# Nanobody edits against a DUF1934 domain-containing protein from Oscillospiraceae

Target sequence: MEKQVFINIEGSHSGPEDSYSSQTNTQGVLRLLENGYELSYEEPDDELKGCVTTLLIEDGGLVTMTRDGAYTTQMVMERGQRHVCHYATPFGDMLLGIFAKKVESSVTEDGGELLLHYTIDVNADLASSNELKITVSGQ

Starting nanobody, numbered sequentially along the chain: QVQLAESGGGLVQPGGSLRLSCSASGGSFSLMDFGWYRQAPGKQRELVASIIGYRNPRTNYADSVKGRFTISRDNVEKRVYLEMNNLKPEDTAVYYCNALYDFKFYWGQGTQVTVSS

Modelled complex:
Amino acid sequence: MEKQVFINIEGSHSGPEDSYSSQTNTQGVLRLLENGYELSYEEPDDELKGCVTTLLIEDGGLVTMTRDGAYTTQMVMERGQRHVCHYATPFGDMLLGIFAKKVESSVTEDGGELLLHYTIDVNADLASSNELKITVSGQ
Amino acid sequence: QVQLAESGGGLVQPGGSLRLSCSASGGSFSLMDFGWYRQAPGKQRELVASIIGYRNPRTNYADSVKGRFTISRDNVEKRVYLEMNNLKPEDTAVYYCNALYDFKFYWGQGTQVTVSS
């Protein structure tokens, strides 16, 4: 099963000396999988045309965020666990630690919410604290 | 929704200097990494300088500009600079500010640098 959906993304990103909150509305595709859901949407950056963000939301509470464009990254979020992310960039590749404090989903074939609280570190030095609330609704 | 705006381009004689500036808004500046790219007519966009990190940033330069160009960031004014010295005709290009933020790339609209007698 696959359907077009509206997506609202509310984000808060906290760095060493500042923070920023944002809200974005976009459209994407919600797919029912055997063990969860897949949400995908194009990023609104026209110069990176075809940059697609995919959220694989598994029934067991694992969320994998993949960005596919000029460069591919995959961030695995599992409550209470630290996962290493290979972050490919034009400036060089980095190894990031992703530690999820909260991974909560009410997403079904009818939509719902995904709430993510996670930190990013570089060699165990805290780089950012992030909160995302992703709301999926039918068209 | 990061927005980048370049300024400081122009016409300069060989051996001259220019300072490019890029302002960044719409995100947490402390979490942004930056680069300067350039694109000459008929060529691909190339990375000329990058600055990664906030408090103890690491810089990198293309071999063609090393020793002549300096990238820096002003964390108070939330600006990134490219100081270009000893400019050569082959430095003629549109220069683009680029930011990495939240695993996404953001680009400015570019500023023209022309090095000509």

The structures and binding effects described here are all computed estimates, not measurements, and only experiments could confirm them.

## Round 1: lysine 104 to tyrosine

If lysine 104 to tyrosine, an edit in CDR3, is tested, it should come out ahead of the starting design; that is the prediction. In the start, the binder's Lys104 forms a salt bridge with the target's Glu43 but also sits close to the like-charged Arg67. Tyr104 keeps contact with both residues, hydrogen-bonds to Glu43 and Thr53, and reaches Leu48 and Cys51. Relief from the like charge beside Arg67 may contribute, at the price of the salt bridge. The edit is carried forward, and the binder with Tyr104 becomes the parent.

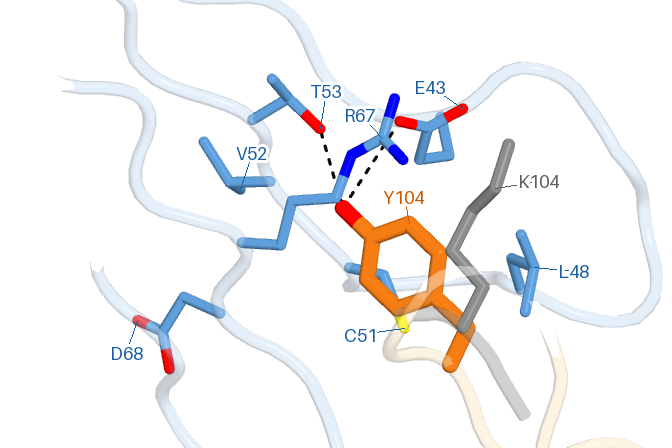
Close-up of lysine 104 to tyrosine, with the old side chain in gray, the new one in orange and target residues including Glu43, Leu48, Thr53 and Arg67 in blue. Only one of the repeated predictions is pictured each time, with dashes for its possible hydrogen bonds; only those that persist from model to model count as bonds in the text.

## Round 2: glycine 27 to lysine with tyrosine 104 to phenylalanine

The reading on glycine 27 to lysine (CDR1) together with tyrosine 104 to phenylalanine (CDR3) is a probable loss in affinity. Gly27 makes only slight contact with the target's Tyr20, while Lys27 gains a backbone hydrogen bond to Glu47. Phe104 loses the hydrogen bonds to Glu43 and Thr53 and lies instead against Met65, Arg67, Thr73 and Met75. The modelled binder also shifts, and CDR1 gives up backbone hydrogen bonds to Asp18. Phenylalanine cannot replace the lost side-chain hydrogen bonds, which may matter, but the two edits came together and neither can be blamed alone. The parent is unchanged.

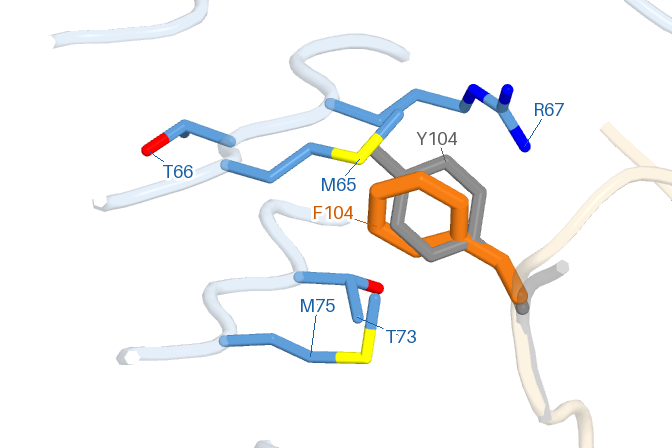
Close-up of tyrosine 104 to phenylalanine, the old binder laid onto the new pose, with target residues Met65, Thr66, Arg67, Thr73 and Met75.

## Round 3: serine 28 to glycine

Change: serine 28 to glycine, in CDR1. Predicted effect on the binder's hold on the target: looser. Ser28 hydrogen-bonds to the target's Asp18 and touches Ser19. For Gly28 the model gives no placement that can be trusted, so there are no new contacts to compare. Glycine has no side chain with which to hydrogen-bond to Asp18, a likely part of the cost. Serine 28 stays in the parent.

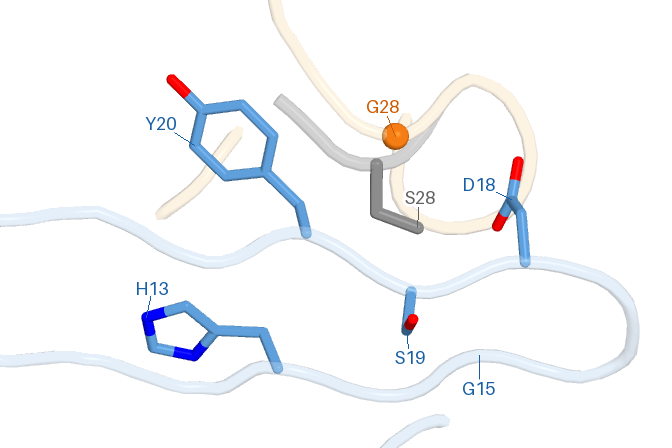
Close-up of serine 28 to glycine, with target residues His13, Gly15, Asp18, Ser19 and Tyr20.

## Round 4: phenylalanine 103 to tryptophan

With phenylalanine 103 to tryptophan introduced in CDR3, the predicted affinity of the binder for the target falls sharply. Phe103 is surrounded by the target's Arg67, Thr73, Met75, Tyr87, Leu96 and Ile120, a largely hydrophobic site on its strands. With Trp103, the modelling does not settle on a reliable interface. Tryptophan is just as aromatic but larger, so a limit on size is a reasonable inference. The parent keeps Phe103.

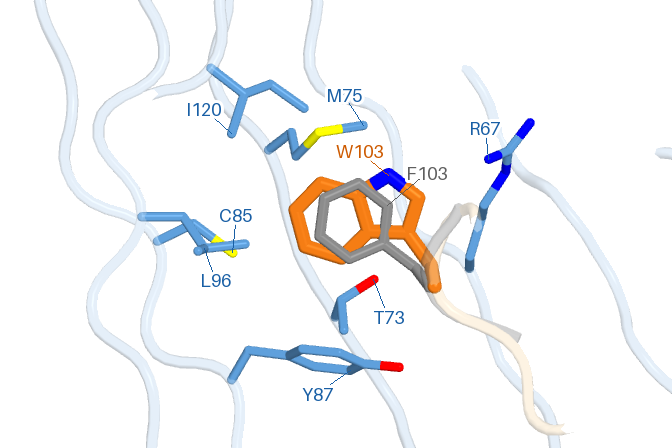
Close-up of phenylalanine 103 to tryptophan, with target residues Arg67, Thr73, Met75, Cys85, Tyr87, Leu96 and Ile120.

## Round 5: serine 30 to arginine

The binder bearing serine 30 to arginine, in CDR1, is predicted to underperform the parent by a wide margin. Ser30 rests on the target's Pro16 and hydrogen-bonds to Asp18 through both its backbone and its side chain. No dependable pose emerges for Arg30. A positive charge might be expected to suit a neighborhood containing Glu17 and Asp18, so charge does not account for the drop; the much greater bulk of arginine may. The edit is dropped.

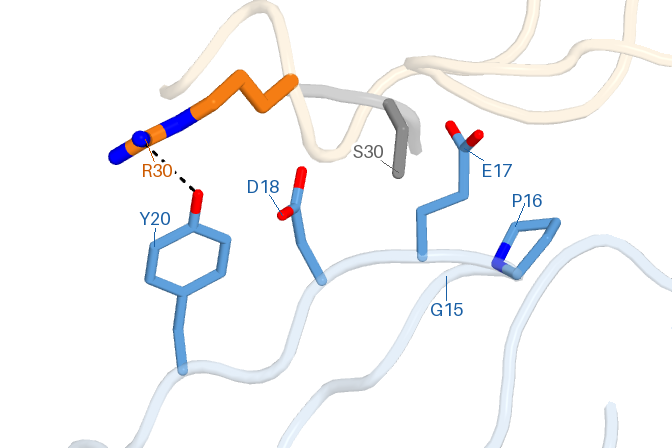
Close-up of serine 30 to arginine, with target residues Gly15, Pro16, Glu17, Asp18 and Tyr20.

## Round 6: tyrosine 54 to glycine

If tyrosine 54 to glycine, in CDR2, is tested, it should come out far behind the parent, according to the prediction. Tyr54 lies against the target's Pro16 and Glu17 and hydrogen-bonds to Glu17. The Gly54 variant yields no interface the model is sure of. Glycine removes the whole aromatic side chain, and with it both the contact surface and the hydrogen-bonding group, which probably explains much of the loss. Tyr54 remains.

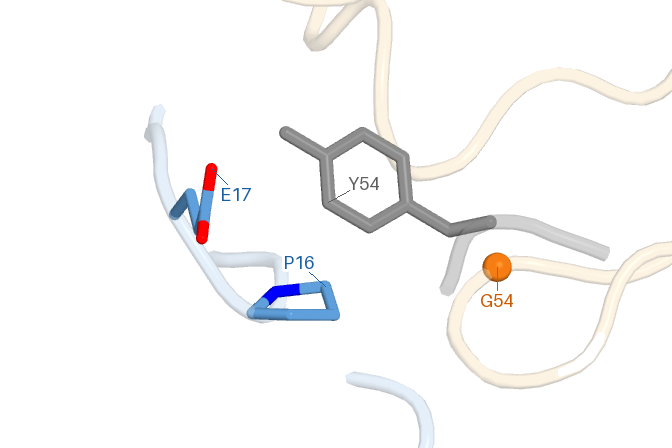
Close-up of tyrosine 54 to glycine, the variant laid onto the earlier design's pose, with target residues Pro16 and Glu17.

## Round 7: tyrosine 106 to glutamate

The reading on tyrosine 106 to glutamate, near the end of CDR3, is a probable and large loss in affinity. Tyr106 touches the target's Glu47 and Leu48 in a loop. With Glu106, the predicted pose is too uncertain to read. The new side chain would bring a negative charge to a place where the target already has one at Glu47, and repulsion between them is the likely difficulty. The parent stands.

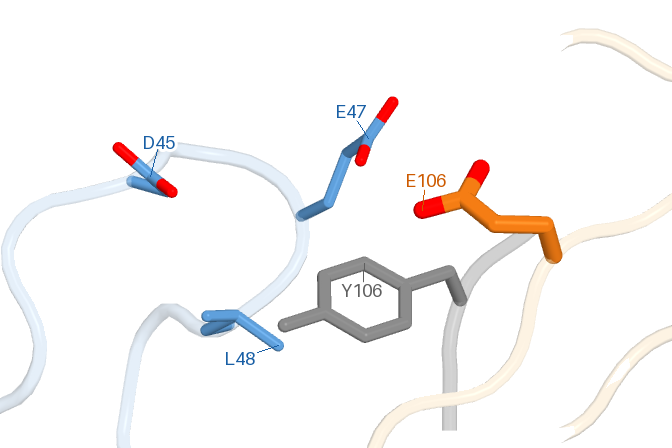
Close-up of tyrosine 106 to glutamate, with target residues Asp45, Glu47 and Leu48.

## Round 8: glycine 26 to arginine with aspartate 33 to serine

Change: glycine 26 to arginine and aspartate 33 to serine, both in CDR1. Predicted effect on the binder's hold on the target: neither tighter nor looser. Residue 26 makes only marginal contact with the target's Tyr20 before and after. Residue 33 stays against Phe91 in both forms. Around it, the binder's Leu47 gains contact with Pro90, Ser50 hydrogen-bonds to the backbone of Phe91, and Ile52 reaches Gly92. Those added contacts do not translate into a predicted gain, and the pair leaves each edit's share unresolved. Neither edit is carried forward.

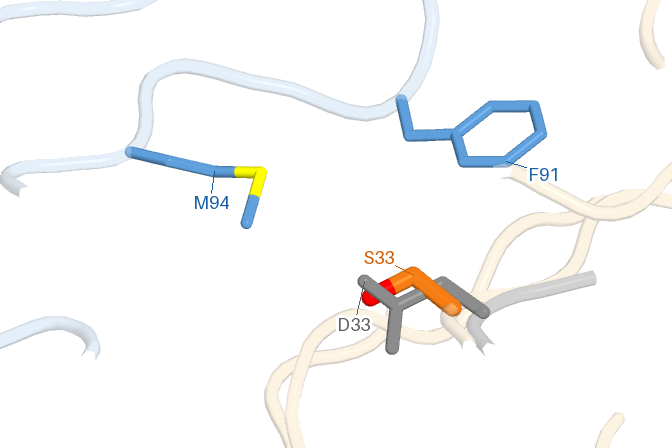
Close-up of aspartate 33 to serine, with target residues Phe91 and Met94.

## Round 9: phenylalanine 29 to serine

With phenylalanine 29 to serine introduced in CDR1, the predicted affinity of the binder for the target falls steeply. The only contact listed for Phe29 is a backbone hydrogen bond to the target's Asp18, and Ser29 gives no trustworthy pose. Serine also has a backbone, so the contacts alone do not explain the size of the loss. A role for the large hydrophobic side chain in supporting the loop is possible, but unproven. Phe29 is retained.

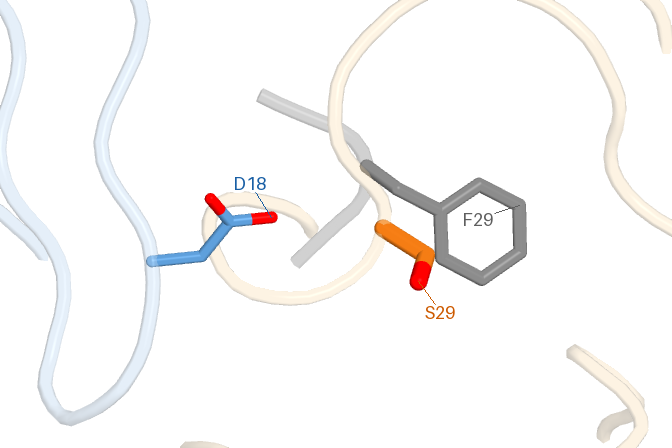
Close-up of phenylalanine 29 to serine, with target residue Asp18.

## Round 10: phenylalanine 103 to tyrosine

The binder bearing phenylalanine 103 to tyrosine, in CDR3, is predicted to underperform the parent heavily. Phe103 sits among the target's Arg67, Thr73, Met75, Tyr87, Leu96 and Ile120. Tyr103 leaves the model without a settled interface. Tyrosine differs from phenylalanine by a single hydroxyl, so a polar group among mostly hydrophobic neighbors is the probable problem. The parent does not change.

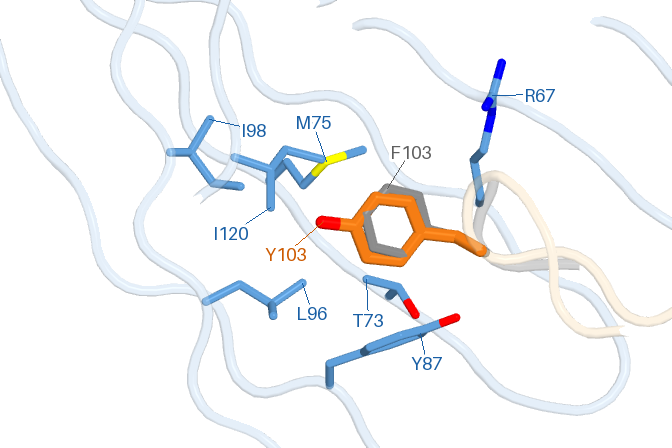
Close-up of phenylalanine 103 to tyrosine, the variant laid onto the earlier design's pose, with target residues Arg67, Thr73, Met75, Tyr87, Leu96, Ile98 and Ile120.

## Round 11: aspartate 33 to serine

If aspartate 33 to serine, in CDR1, is tested on its own, it should come out ahead of the parent; so the prediction runs. Both Asp33 and Ser33 lie against the target's Phe91. Elsewhere, Leu31 gains contact with Pro16 and Leu47 with Pro90, while the backbone hydrogen bond of Phe29 moves from Asp18 to Glu17 and that of Ser30 to Asp18 is lost. A small, neutral side chain may suit the aromatic Phe91 better than a charged one. Since the same edit paired with arginine 26 only drew level, arginine 26 probably carries a cost. Ser33 joins Tyr104 in the new parent.

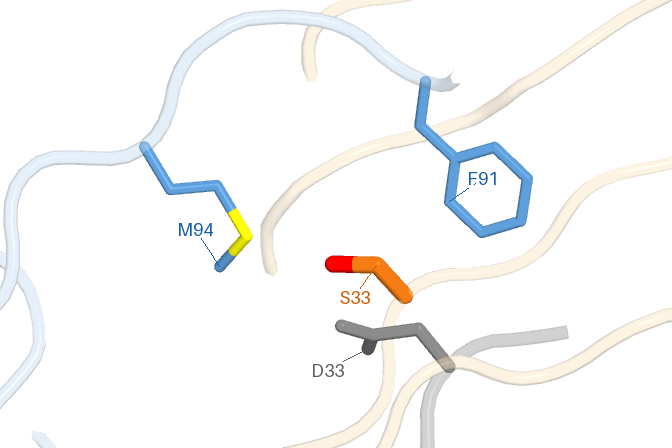
Close-up of aspartate 33 to serine, with target residues Phe91 and Met94.

## Round 12: arginine 55 to serine

The reading on arginine 55 to serine, in CDR2, is a probable loss in affinity. In this parent, Arg55 forms a salt bridge with the target's Asp125. Ser55 still meets Asp125, with hydrogen bonds from both its backbone and its side chain, but it carries no charge. Losing the opposite-charge pairing may be what costs here, with Tyr104 present. Arg55 is kept.

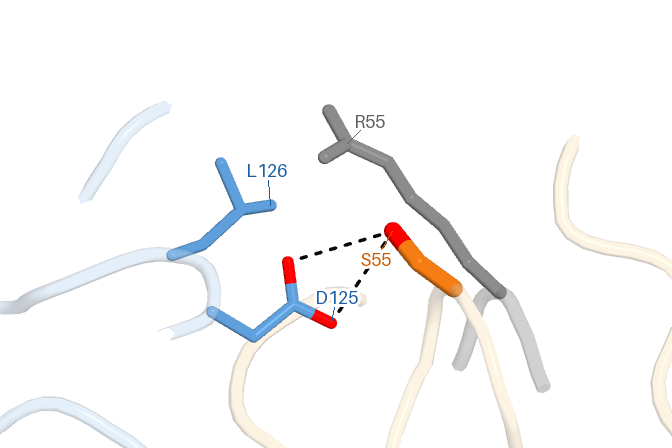
Close-up of arginine 55 to serine, with target residues Asp125 and Leu126.

## Round 13: glycine 35 to phenylalanine

Change: glycine 35 to phenylalanine, in CDR1. Predicted effect on the binder's hold on the target: looser. Gly35 makes only faint contact with the target's Phe91, whereas Phe35 lies against Met94. The whole pose moves: Ser33 loses Phe91, Leu31 loses Pro16, and Phe29 loses its backbone hydrogen bond to Glu17. New contacts, such as Arg45 with Phe91 and Ile52 with Val122, do not compensate in the prediction. A large ring where there was no side chain probably forces the shift. Gly35 remains.

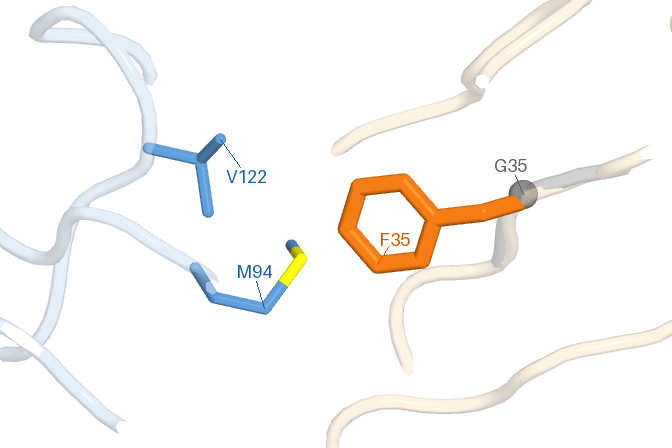
Close-up of glycine 35 to phenylalanine, the old binder laid onto the new pose, with target residues Met94 and Val122.

## Round 14: leucine 100 to phenylalanine

With leucine 100 to phenylalanine introduced in CDR3, the predicted affinity of the binder for the target drops by a large amount. Leu100 touches the target's Tyr87, Thr89 and Phe91. Phe100 produces no pose worth interpreting. Both side chains are hydrophobic, so the difference in size and shape is the more likely cause. Leu100 stays.

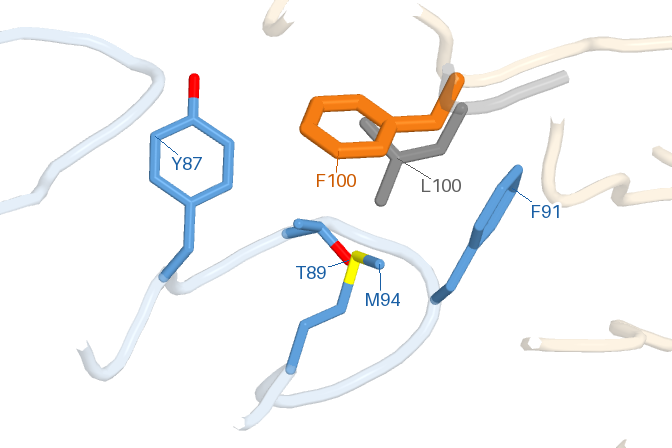
Close-up of leucine 100 to phenylalanine, with target residues Tyr87, Thr89, Phe91 and Met94.

## Round 15: isoleucine 52 to tyrosine with phenylalanine 105 to asparagine

The binder bearing isoleucine 52 to tyrosine (CDR2) and phenylalanine 105 to asparagine (CDR3) is predicted to underperform the parent by far. Ile52 lies against the target's Phe91, Gly92 and Met94; Phe105 against Tyr71, Pro90 and Phe91. The double variant has no convincing modelled interface. Asparagine swaps an aromatic ring for a polar group beside aromatic residues, a plausible cost, but the pairing prevents assigning the loss to either edit. Both are set aside.

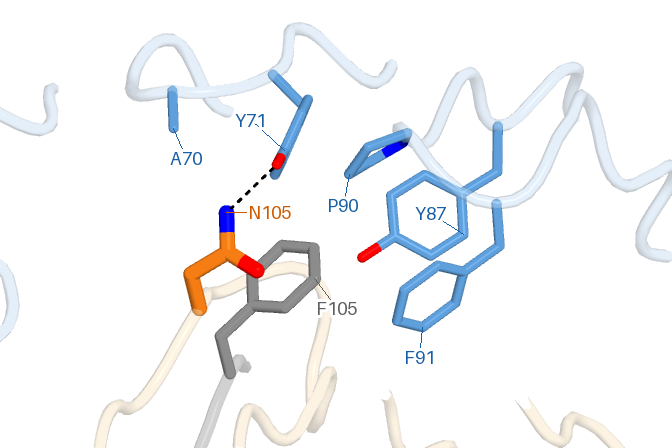
Close-up of phenylalanine 105 to asparagine, with target residues Ala70, Tyr71, Tyr87, Pro90 and Phe91.

## Round 16: arginine 55 to serine with tyrosine 104 to lysine

If arginine 55 to serine (CDR2) and tyrosine 104 to lysine (CDR3) are tested together, they should come out ahead of the parent, by prediction. Ser55 keeps only a glancing contact with the target's Asp125, in place of the salt bridge. Tyr104, which touches Leu48 in this parent, gives way to Lys104, which forms a salt bridge with Asp45. That opposite-charge pairing may help offset the one lost at 55. Serine 55 alone is predicted to be worse, so its value appears to depend on residue 104; lysine 104 alone is untested in this parent. Both edits are carried forward, returning position 104 to its original lysine.

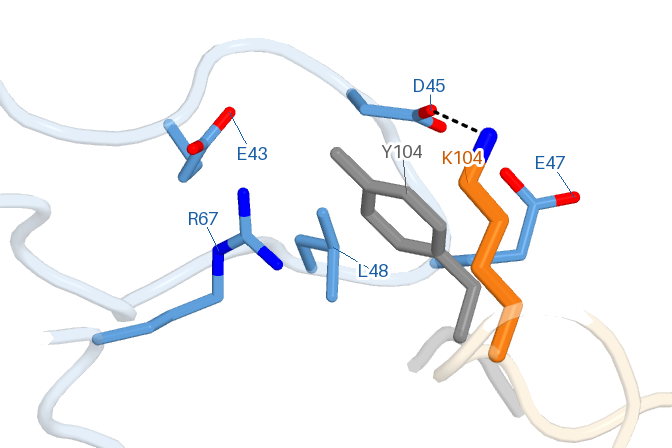
Close-up of tyrosine 104 to lysine, with target residues Glu43, Asp45, Glu47, Leu48 and Arg67.

## Round 17: leucine 31 to tyrosine

The reading on leucine 31 to tyrosine, in CDR1, is a probable and severe loss in affinity. Leu31 touches the target's Pro16 and Leu126. Tyr31 keeps Pro16, adds Gly15 and Ala127, and hydrogen-bonds to the backbone of Leu126. On contacts alone this looks no poorer, so they do not explain the result. The parent retains Leu31.

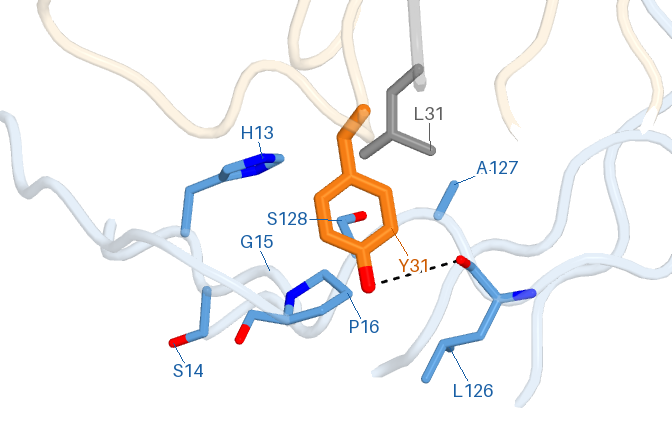
Close-up of leucine 31 to tyrosine, with target residues His13, Ser14, Gly15, Pro16, Leu126, Ala127 and Ser128.

## The best design

The best design is the parent from round 16. It differs from the start only by serine 33 and serine 55, and is predicted to bind far better.

Final sequence: QVQLAESGGGLVQPGGSLRLSCSASGGSFSLMSFGWYRQAPGKQRELVASIIGYSNPRTNYADSVKGRFTISRDNVEKRVYLEMNNLKPEDTAVYYCNALYDFKFYWGQGTQVTVSS

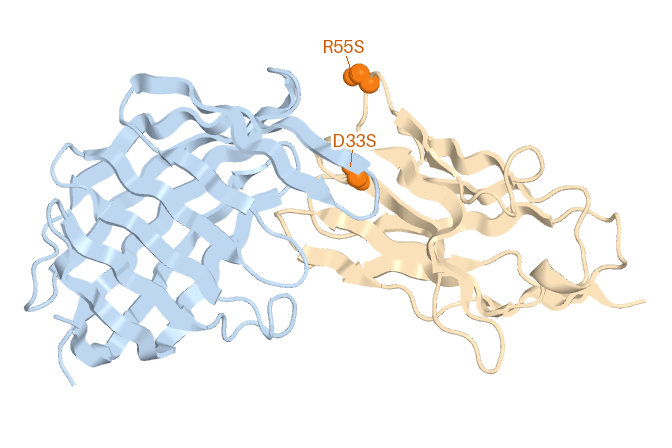
The whole final complex, with the target in pale blue, the binder in pale orange and the side chains that differ from the start as orange spheres.

## What this target wants from a binder

The predictions favor a hydrophobic center in CDR3. Phenylalanine is preferred at 103, among Thr73, Met75, Tyr87, Leu96 and Ile120 of the target; both the larger tryptophan and the more polar tyrosine are predicted to lose heavily. Leucine suits position 100, against Tyr87, Thr89 and Phe91, better than phenylalanine does. Isoleucine 52 and phenylalanine 105 also serve the surface around Phe91, though their replacements were tried only together.

CDR1 appears to need small polar residues at 28 and 30, near the target's Asp18, and hydrophobic ones at 29 and 31. Serine is favored over aspartate at 33, beside Phe91, and glycine over phenylalanine at 35. In CDR2, tyrosine 54 is worth keeping over glycine.

Charge depends on context. The target offers acidic partners at Glu17, Glu43, Asp45 and Asp125, yet arginine at 30 is predicted to fail. Tyrosine 104 is favored in the starting background, while lysine 104 is favored when it arrives with serine 55. These two positions are best varied together.

The predictions advise against extra bulk at 30, 35, 100 and 103, a polar group at 103, and a negative charge at 106, near Glu47. They also caution against judging an edit by its contacts alone: tyrosine 31 appears well engaged and is still predicted to bind much more weakly.